# Designing a Nanobody Against a RimJ/RimL Family Acetyltransferase, One Mutation at a Time

The target is a RimJ/RimL family protein N-acetyltransferase from Saccharothrix, possibly one domain of a longer protein. Enzymes of this family move an acetyl group from acetyl-CoA onto the N-terminus of a protein.

Target sequence: MEPVDLKADGFVLDQLTAADAPALLAAVDDDAIGQWLSGYRLPDERAALAFIGYRAWQWAADQRCSWVVRDEDGAIAGEVCLRDLDHHDRNALAVCWTAATHRGRGVAVAALTAALRFGFEEVGLHRVGYRHSVANHASRRVAEKCGFTFEGTLRGAELVHGVHHDLLQWSRLATD

The binder is a nanobody of 112 residues, numbered sequentially along the chain rather than by an antibody scheme.

Starting design: EVQLVESGGGLVQAGGSLRLSCVASGIIVKKHVLAWYRQPPGNERDWVATIFGGITLYADSVKGRFTVSRDNAKNTLYLQMNSLEPEDTATYYCWDLFHDIWGQGTLVTVSS

Predicted complex (target, then binder):
Amino acid sequence: MEPVDLKADGFVLDQLTAADAPALLAAVDDDAIGQWLSGYRLPDERAALAFIGYRAWQWAADQRCSWVVRDEDGAIAGEVCLRDLDHHDRNALAVCWTAATHRGRGVAVAALTAALRFGFEEVGLHRVGYRHSVANHASRRVAEKCGFTFEGTLRGAELVHGVHHDLLQWSRLATD
Amino acid sequence: EVQLVESGGGLVQAGGSLRLSCVASGIIVKKHVLAWYRQPPGNERDWVATIFGGITLYADSVKGRFTVSRDNAKNTLYLQMNSLEPEDTATYYCWDLFHDIWGQGTLVTVSS
Repeated sequence: MEPVDLKADGFVLDQLTAADAPALLAAVDDDAIGQWLSGYRLPDERAALAFIGYRAWQWAADQRCSWVVRDEDGAIAGEVCLRDLDHHDRNALAVCWTAATHRGRGVAVAALTAALRFGFEEVGLHRVGYRHSVANHASRRVAEKCGFTFEGTLRGAELVHGVHHDLLQWSRLATD
Repeated sequence: EVQLVESGGGLVQAGGSLRLSCVASGIIVKKHVLAWYRQPPGNERDWVATIFGGITLYADSVKGRFTVSRDNAKNTLYLQMNSLEPEDTATYYCWDLFHDIWGQGTLVTVSS
């Protein structure tokens, strides 16, 4: 599918371009992001360009809908994704992160709310899952504020830099 | 356990060829973003090539001489290096984006 830009209460959700590579590299060079998420430890600008190219390829391949979240000045405030798109069962998993410079400003809630609407209304998803480490209290609050329903704990479900994490599993349905 | 193991390095005369291998375990190479990097003696690590999906990308310095490929049955990434120059002397590494995992490296020496 082709990418679609979204708006979310003071933020623009659009696509990374090659010009964003330095800003992306700086934004993900953050211990909080690397602590909870794999695939964001980028060694150089070339890795950032590959990341950007891969996100574009995943859109075209119907695998992942990804948006960079930008503030009113165009600065990178975070990312929101619908990943592991399953067009047969009509489900996906939501992922998001907020840049250190923009934490505490409701970025993740605004962005994820817009991405969920797109997923249910335009992609035709029935279910969107959301998972986070049991220790990631900020992500728990995002799940609650976005109206996700708690489903349980996934034991040792995610390997991040050599450590297996227990995850809290949440969901939203199109019928909710 | 996620591991990447490079091999195939060695000494070769200028104009020669080598094929490097990167054998992966704990990942499926077809489904990952994988790259070759190199570190010349006493210098910073340089990007060489990236592969994901049906897409291959190359540094300008190696374009037309190097080819990245994969063998999904062997879960192996390759770097075919042709028309080698003394400037290609480096330790070559493979890297996986998802896990941020590097192999140990394999040394390529191109004699002048």

The surface it covers has three parts. A helical face offers R46, A47, A50, F51, G53, Y54 and W57, a mix of small, greasy and aromatic residues. Beside it runs a loop, S38 to D44, with exposed backbone and two charged residues, R41 and D44. At the far edge lie L159 and V160 on a strand, followed by H161 and G162.

In the starting model, CDR2 reaches the helix through F52, which sits against G53, Y54 and W57. CDR3 covers the loop and the helix: W95 meets P43 and A47, L97 meets G39, L42 and F51, F98 meets Y54, and D100 meets R41. From CDR1, V33 also touches Y54. Framework residues Y37, W47 and W102 fill in around D44, R46 and P43.

Every structure and every ranking here is a computer prediction; none of it has been measured in a laboratory.

## 1. I55L

Q: I55 is a CDR2 residue at the rim of the interface, just grazing the target's W57. I55L keeps the side chain greasy and the same size, but moves the branch point. Does shape alone matter here?

A: The mutation scores below the starting design, which remains the working design. L55 makes no steady contact with the target, and L97 in CDR3 loses its touch on F51. Leucine's different branching probably fits this edge less well, since size and polarity hardly change.

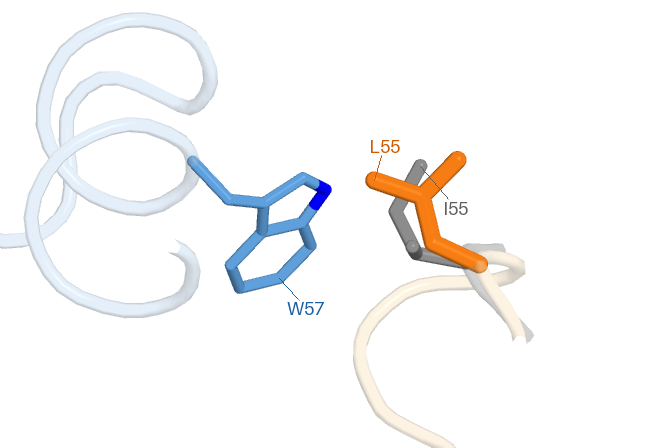
Close-up of I55L near the target's W57, with the old side chain in gray, the new one in orange and the target in blue. These views use one predicted model apiece and draw its polar contacts as dashes; the description keeps to bonds found in a majority of the models.

## 2. F52Y

Q: F52, in CDR2, lies against G53, Y54 and W57 on the target's helix. F52Y keeps the aromatic ring and adds a hydroxyl. What does one polar group do among these neighbours?

A: The modelled interface improves, and F52Y enters the working design. Y52 touches the same three residues as F52 did, and no new hydrogen bond appears, so the contacts do not explain the gain.

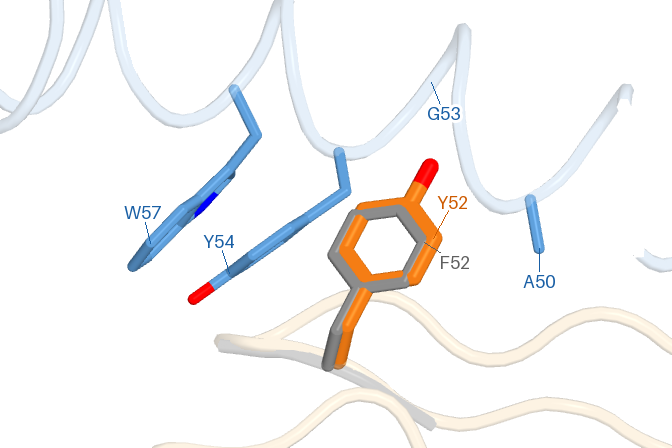
Close-up of F52Y beside the target's A50, G53, Y54 and W57.

## 3. Y52D

Q: Position 52 now holds a tyrosine resting on G53, Y54 and W57. Y52D replaces the ring with a short, negatively charged side chain. Can a charge take the ring's place?

A: Computed binding goes down sharply, and the working design keeps Y52. D52 is not placed reliably by the model, so no contacts can be read from it. The likely reason is that a small charged group cannot replace an aromatic surface beside Y54 and W57.

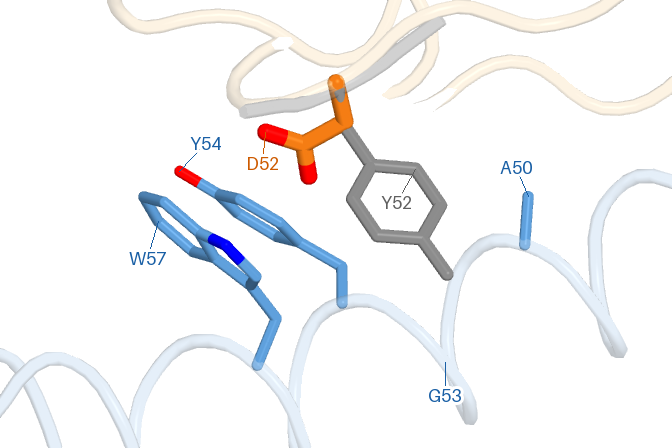
Close-up of Y52D, laid onto the earlier design's pose, near the target's A50, G53, Y54 and W57.

## 4. G53N

Q: G53 of the binder, next to Y52 in CDR2, has no side chain and only skims the target's W57. G53N adds a polar amide. Is there room for it, and use for it?

A: This design ranks far lower, so the working design keeps G53. N53 does settle against W57, but F98 in CDR3 loses its contact with the target's S38. The extra contact evidently does not pay for itself, perhaps because a polar amide gains little from an aromatic ring.

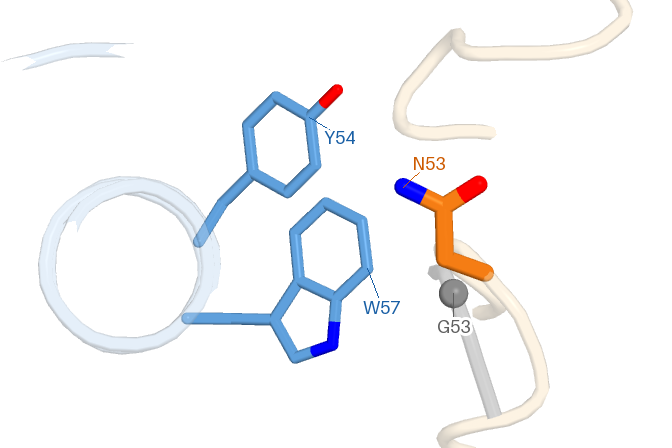
Close-up of G53N near the target's Y54 and W57.

## 5. G53A

Q: The same glycine, still only brushing W57, can also take the smallest possible side chain. G53A adds a single methyl group. How does the interface respond to that?

A: The predicted ranking hardly moves, and the working design stays as it is. A53 now rests on W57, while its neighbour Y52 gives up its own contact with that residue. One contact seems to be traded for another, which would fit a level result.

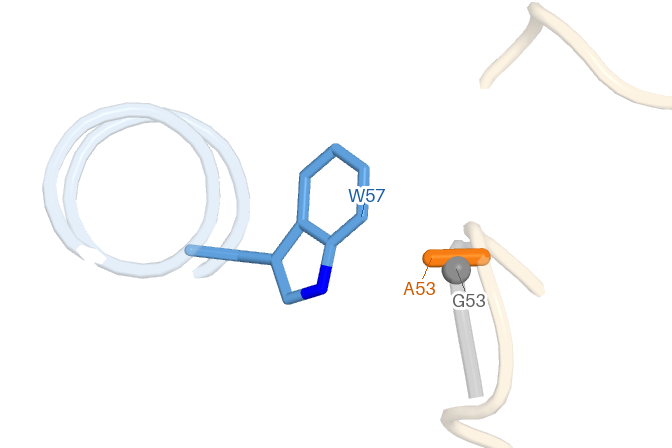
Close-up of G53A near the target's W57.

## 6. T50N

Q: T50 sits at the start of CDR2 and lightly touches the target's A50. T50N swaps a small side chain for a longer one ending in an amide. Does the added reach find a partner?

A: It scores below the working design, which is kept. N50 makes only passing contact with R46 and A50, with no hydrogen bond, even though I55 gains a contact with W57. The contacts do not account for the loss; one possibility is that the larger polar group sits poorly beside an alanine.

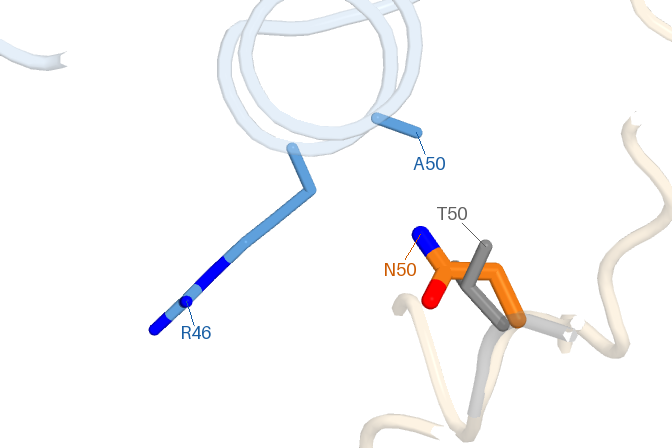
Close-up of T50N near the target's R46 and A50.

## 7. Y52W

Q: Y52 covers G53, Y54 and W57. Y52W puts the largest aromatic side chain in its place. Is more ring better on this helix?

A: Computed binding falls a long way, and Y52 stays in the working design. W52 keeps all three contacts and adds A50, yet L97 loses its hold on G39 in the loop. Tryptophan's bulk probably costs more than its extra contact returns.

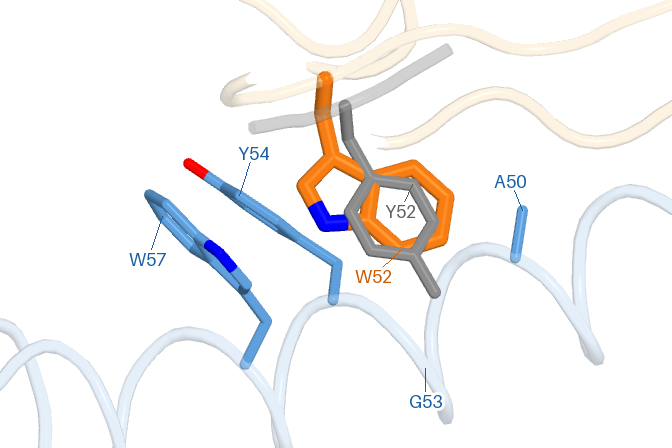
Close-up of Y52W beside the target's A50, G53, Y54 and W57.

## 8. L97M

Q: L97, in CDR3, bridges the target's loop and helix, touching G39, L42 and F51. L97M exchanges a branched greasy side chain for a longer, unbranched one. What does the change in shape do?

A: The design ranks higher, and L97M joins F52Y in the working design. M97 holds on to L42 and F51, lets go of G39 and picks up A50. A longer, flexible apolar side chain may simply suit this greasy patch better.

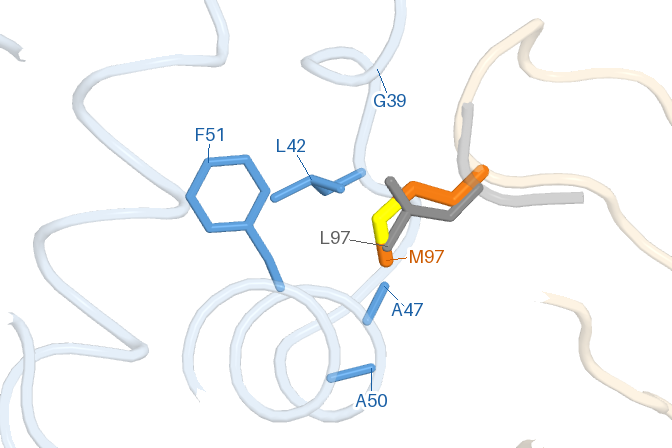
Close-up of L97M among the target's G39, L42, A47, A50 and F51.

## 9. M97H

Q: M97 now lies against L42, A50 and F51. M97H brings in a polar ring that can form hydrogen bonds. Could the nearby loop backbone make use of it?

A: It does, but the modelled interface deteriorates badly, and the working design keeps M97. The side chain of H97 hydrogen-bonds to the backbone of G39 and touches G39, L42 and F51, while the contact with A50 is gone. The likely problem is a polar ring in largely apolar surroundings, which one hydrogen bond does not offset.

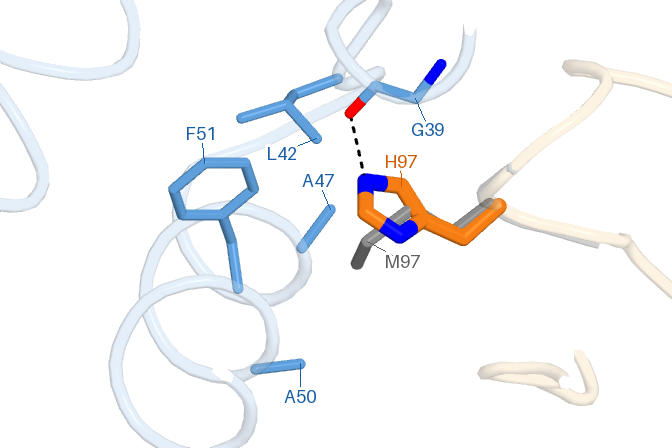
Close-up of M97H among the target's G39, L42, A47, A50 and F51.

## 10. M97V

Q: Still at position 97, where methionine meets L42, A50 and F51, M97V stays apolar but is shorter and branched. Is greasiness enough?

A: This design scores far below the working design, which is unchanged. The model gives V97 no dependable position, so its contacts are unknown. Valine is probably too short to fill the space that methionine occupies.

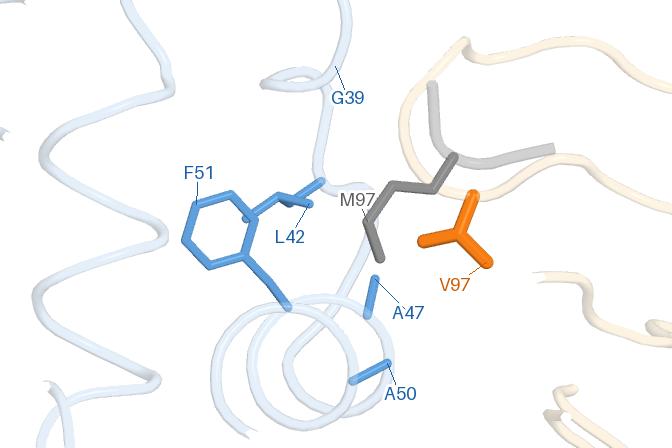
Close-up of M97V among the target's G39, L42, A47, A50 and F51.

## 11. Y52K

Q: Back in CDR2, Y52 rests on G53, Y54 and W57. Y52K offers a long, flexible side chain with a positive charge. Do the target's aromatic residues welcome it?

A: Computed binding drops steeply, and Y52 remains in the working design. K52, like D52 before it, has no trustworthy placement. Since both signs of charge do badly here, the simplest inference is that the site disfavours charge itself.

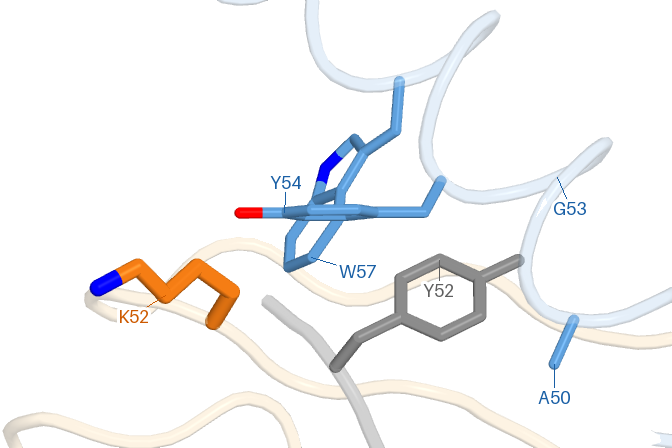
Close-up of Y52K near the target's A50, G53, Y54 and W57.

## 12. G54A

Q: G54 is the second glycine of the CDR2 turn and only skims the target's W57. G54A adds a methyl group. Does this glycine matter to the interface?

A: The outcome is practically level, and the working design keeps G54. A54 touches W57 as lightly as the glycine did. Elsewhere, F98 gains Y54 and loses S38. With so little changed at the site itself, a flat result is unsurprising.

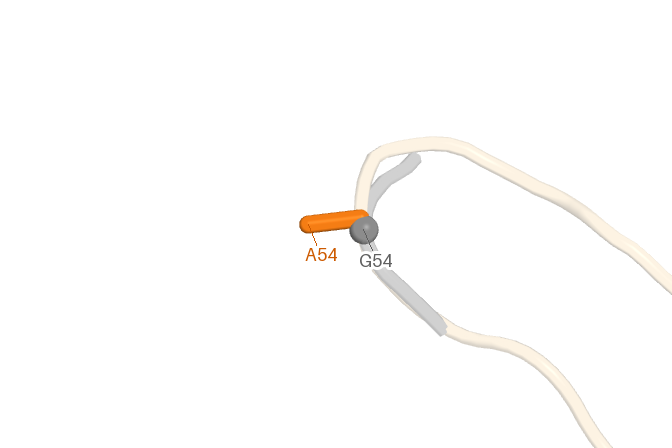
Close-up of G54A, with no target residue near enough to be drawn.

## 13. H99Q

Q: H99, in CDR3, leans on L159 at the target's strand edge. H99Q replaces its ring with a flexible, uncharged amide. What can an amide do at this edge?

A: The modelled interface improves, and H99Q joins the working design beside F52Y and L97M. The side chain of Q99 hydrogen-bonds to the backbone of L159, H161 and G162 and still touches L159. M97 also regains G39, and F98 gains Y54, while F98 loses S38 and the backbone of K31 loses a hydrogen bond to Y54. The new hydrogen bonds are the likeliest source of the gain.

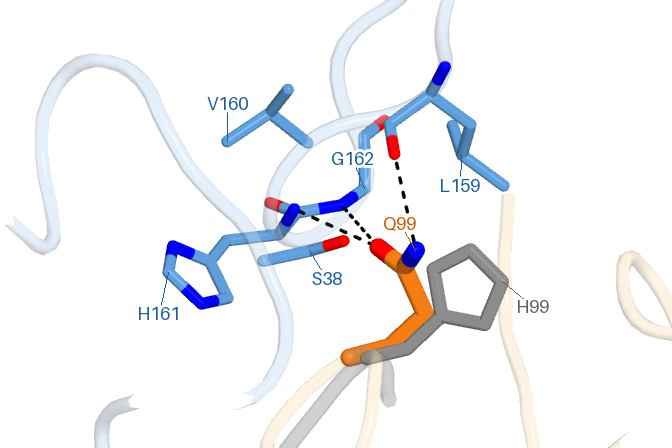
Close-up of H99Q near the target's S38, L159, V160, H161 and G162.

## 14. Y52F

Q: Y52 touches G53, Y54 and W57. Y52F takes the hydroxyl away again, now with M97 and Q99 in place. Is that group still worth having?

A: The two are nearly indistinguishable in the ranking, and the working design keeps Y52. F52 touches the same three residues. The ring appears to do most of the work, and the benefit of the hydroxyl seen earlier looks dependent on its surroundings.

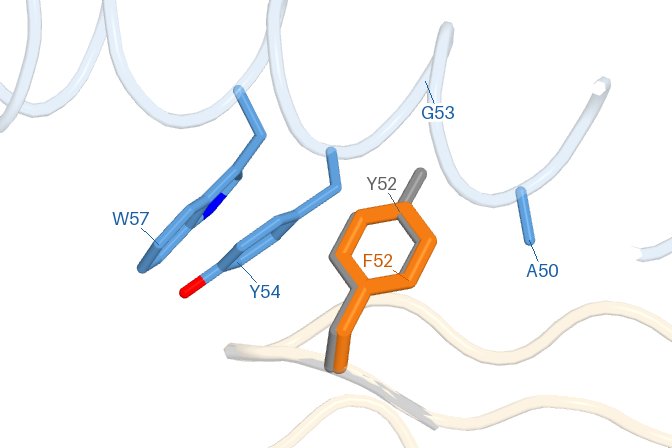
Close-up of Y52F beside the target's A50, G53, Y54 and W57.

## 15. D100R

Q: D100, near the end of CDR3, sits against the target's R41. D100R reverses the charge and lengthens the side chain. How does R41 take to a new neighbour?

A: Computed binding goes down severely, and D100 stays in the working design. The model cannot settle R100 into a reliable position. Aspartate's negative charge complements R41, whereas a second arginine would probably be repelled by it.

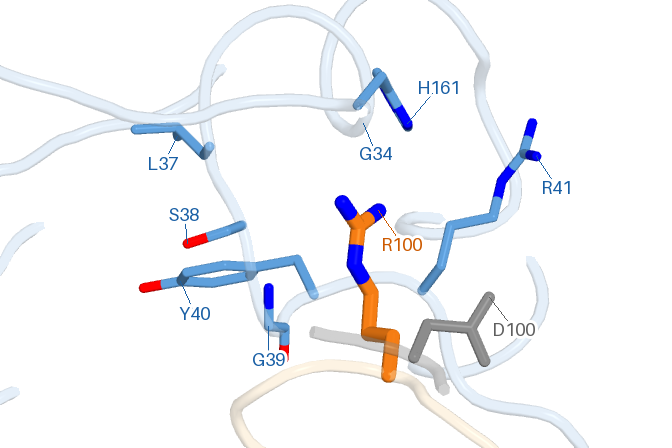
Close-up of D100R near the target's G34, L37, S38, G39, Y40, R41 and H161.

## 16. Q99D

Q: The side chain of Q99 hydrogen-bonds to the backbone of L159, H161 and G162. Q99D is also polar, but shorter and negatively charged. Will any polar group serve here?

A: Apparently not: the design ranks lower, and the working design keeps Q99. D99 merely grazes H161, and all three hydrogen bonds disappear. The shorter reach, the charge or both could be to blame.

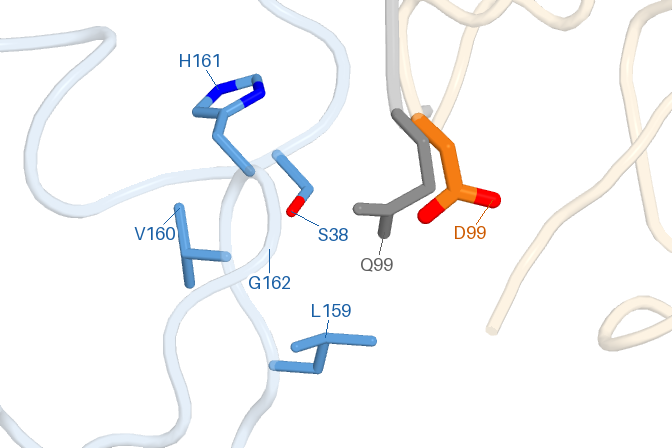
Close-up of Q99D near the target's S38, L159, V160, H161 and G162.

## 17. Y52T

Q: Y52 spans G53, Y54 and W57. Y52T is small and uncharged, and it keeps a hydroxyl without the ring. Can that hold the site?

A: It scores far below the working design, which still carries Y52. T52 touches only Y54, and I55 loses W57 as well. Threonine is probably too small to cover this stretch of helix.

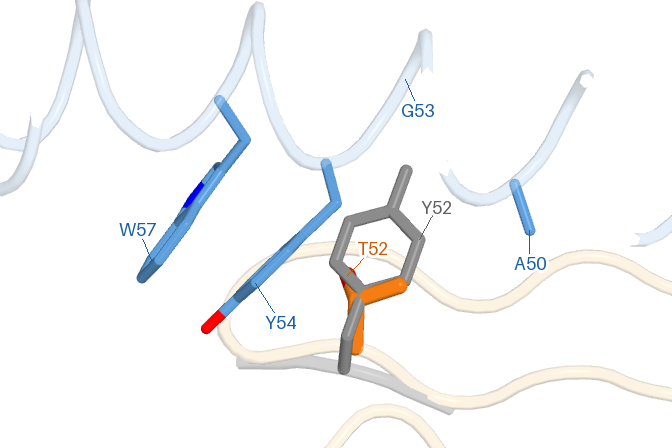
Close-up of Y52T near the target's A50, G53, Y54 and W57.

## 18. Y52N

Q: With Y52 again lying on G53, Y54 and W57, Y52N supplies a compact amide. Could hydrogen bonding make up for a lost ring?

A: The predicted interface weakens greatly, and Y52 is retained. The side chain of N52 does hydrogen-bond to the backbone of A50, but it touches only Y54 of the former three. The hydrogen bond seems a poor substitute for the aromatic surface.

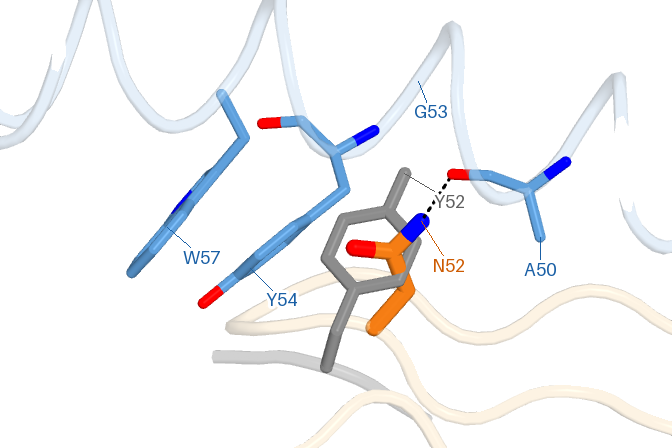
Close-up of Y52N near the target's A50, G53, Y54 and W57.

## The final design

The best design overall is the working design as it now stands: the starting nanobody with F52Y, L97M and H99Q. It ranks far above the start in the predictions.

Final design: EVQLVESGGGLVQAGGSLRLSCVASGIIVKKHVLAWYRQPPGNERDWVATIYGGITLYADSVKGRFTVSRDNAKNTLYLQMNSLEPEDTATYYCWDMFQDIWGQGTLVTVSS

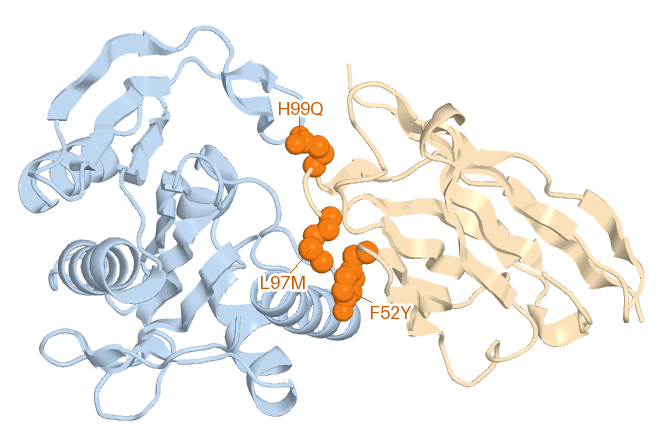
The whole final complex, with the target in pale blue, the binder in pale orange and the side chains that differ from the start as orange spheres.

## What this target wants from a binder

The predictions favor a flat aromatic side chain at binder position 52, against the target's G53, Y54 and W57. Tyrosine and phenylalanine both serve, with tyrosine's advantage depending on context. Tryptophan seems too large, and the small or charged replacements all fare much worse.

At position 97, they favor a long, flexible, apolar side chain over L42, A50 and F51. Methionine does best, leucine is a weaker alternative, and valine and histidine are best avoided.

At position 99, they favor glutamine, an uncharged side chain able to hydrogen-bond to the exposed backbone of L159, H161 and G162. Histidine ranks lower, and aspartate loses those bonds.

Position 100 is best left negative, facing R41; an arginine there is strongly disfavoured. Around the CDR2 turn, glycines 53 and 54 tolerate a methyl group without benefit, but asparagine at 53 is costly. T50 and I55 are better left alone than changed to asparagine and leucine, respectively.

One caution runs through all of this: more contacts do not guarantee a better prediction. W52, N53 and H97 each gain an interaction and still rank far lower. What the predictions reward is a side chain whose size and polarity match its surroundings.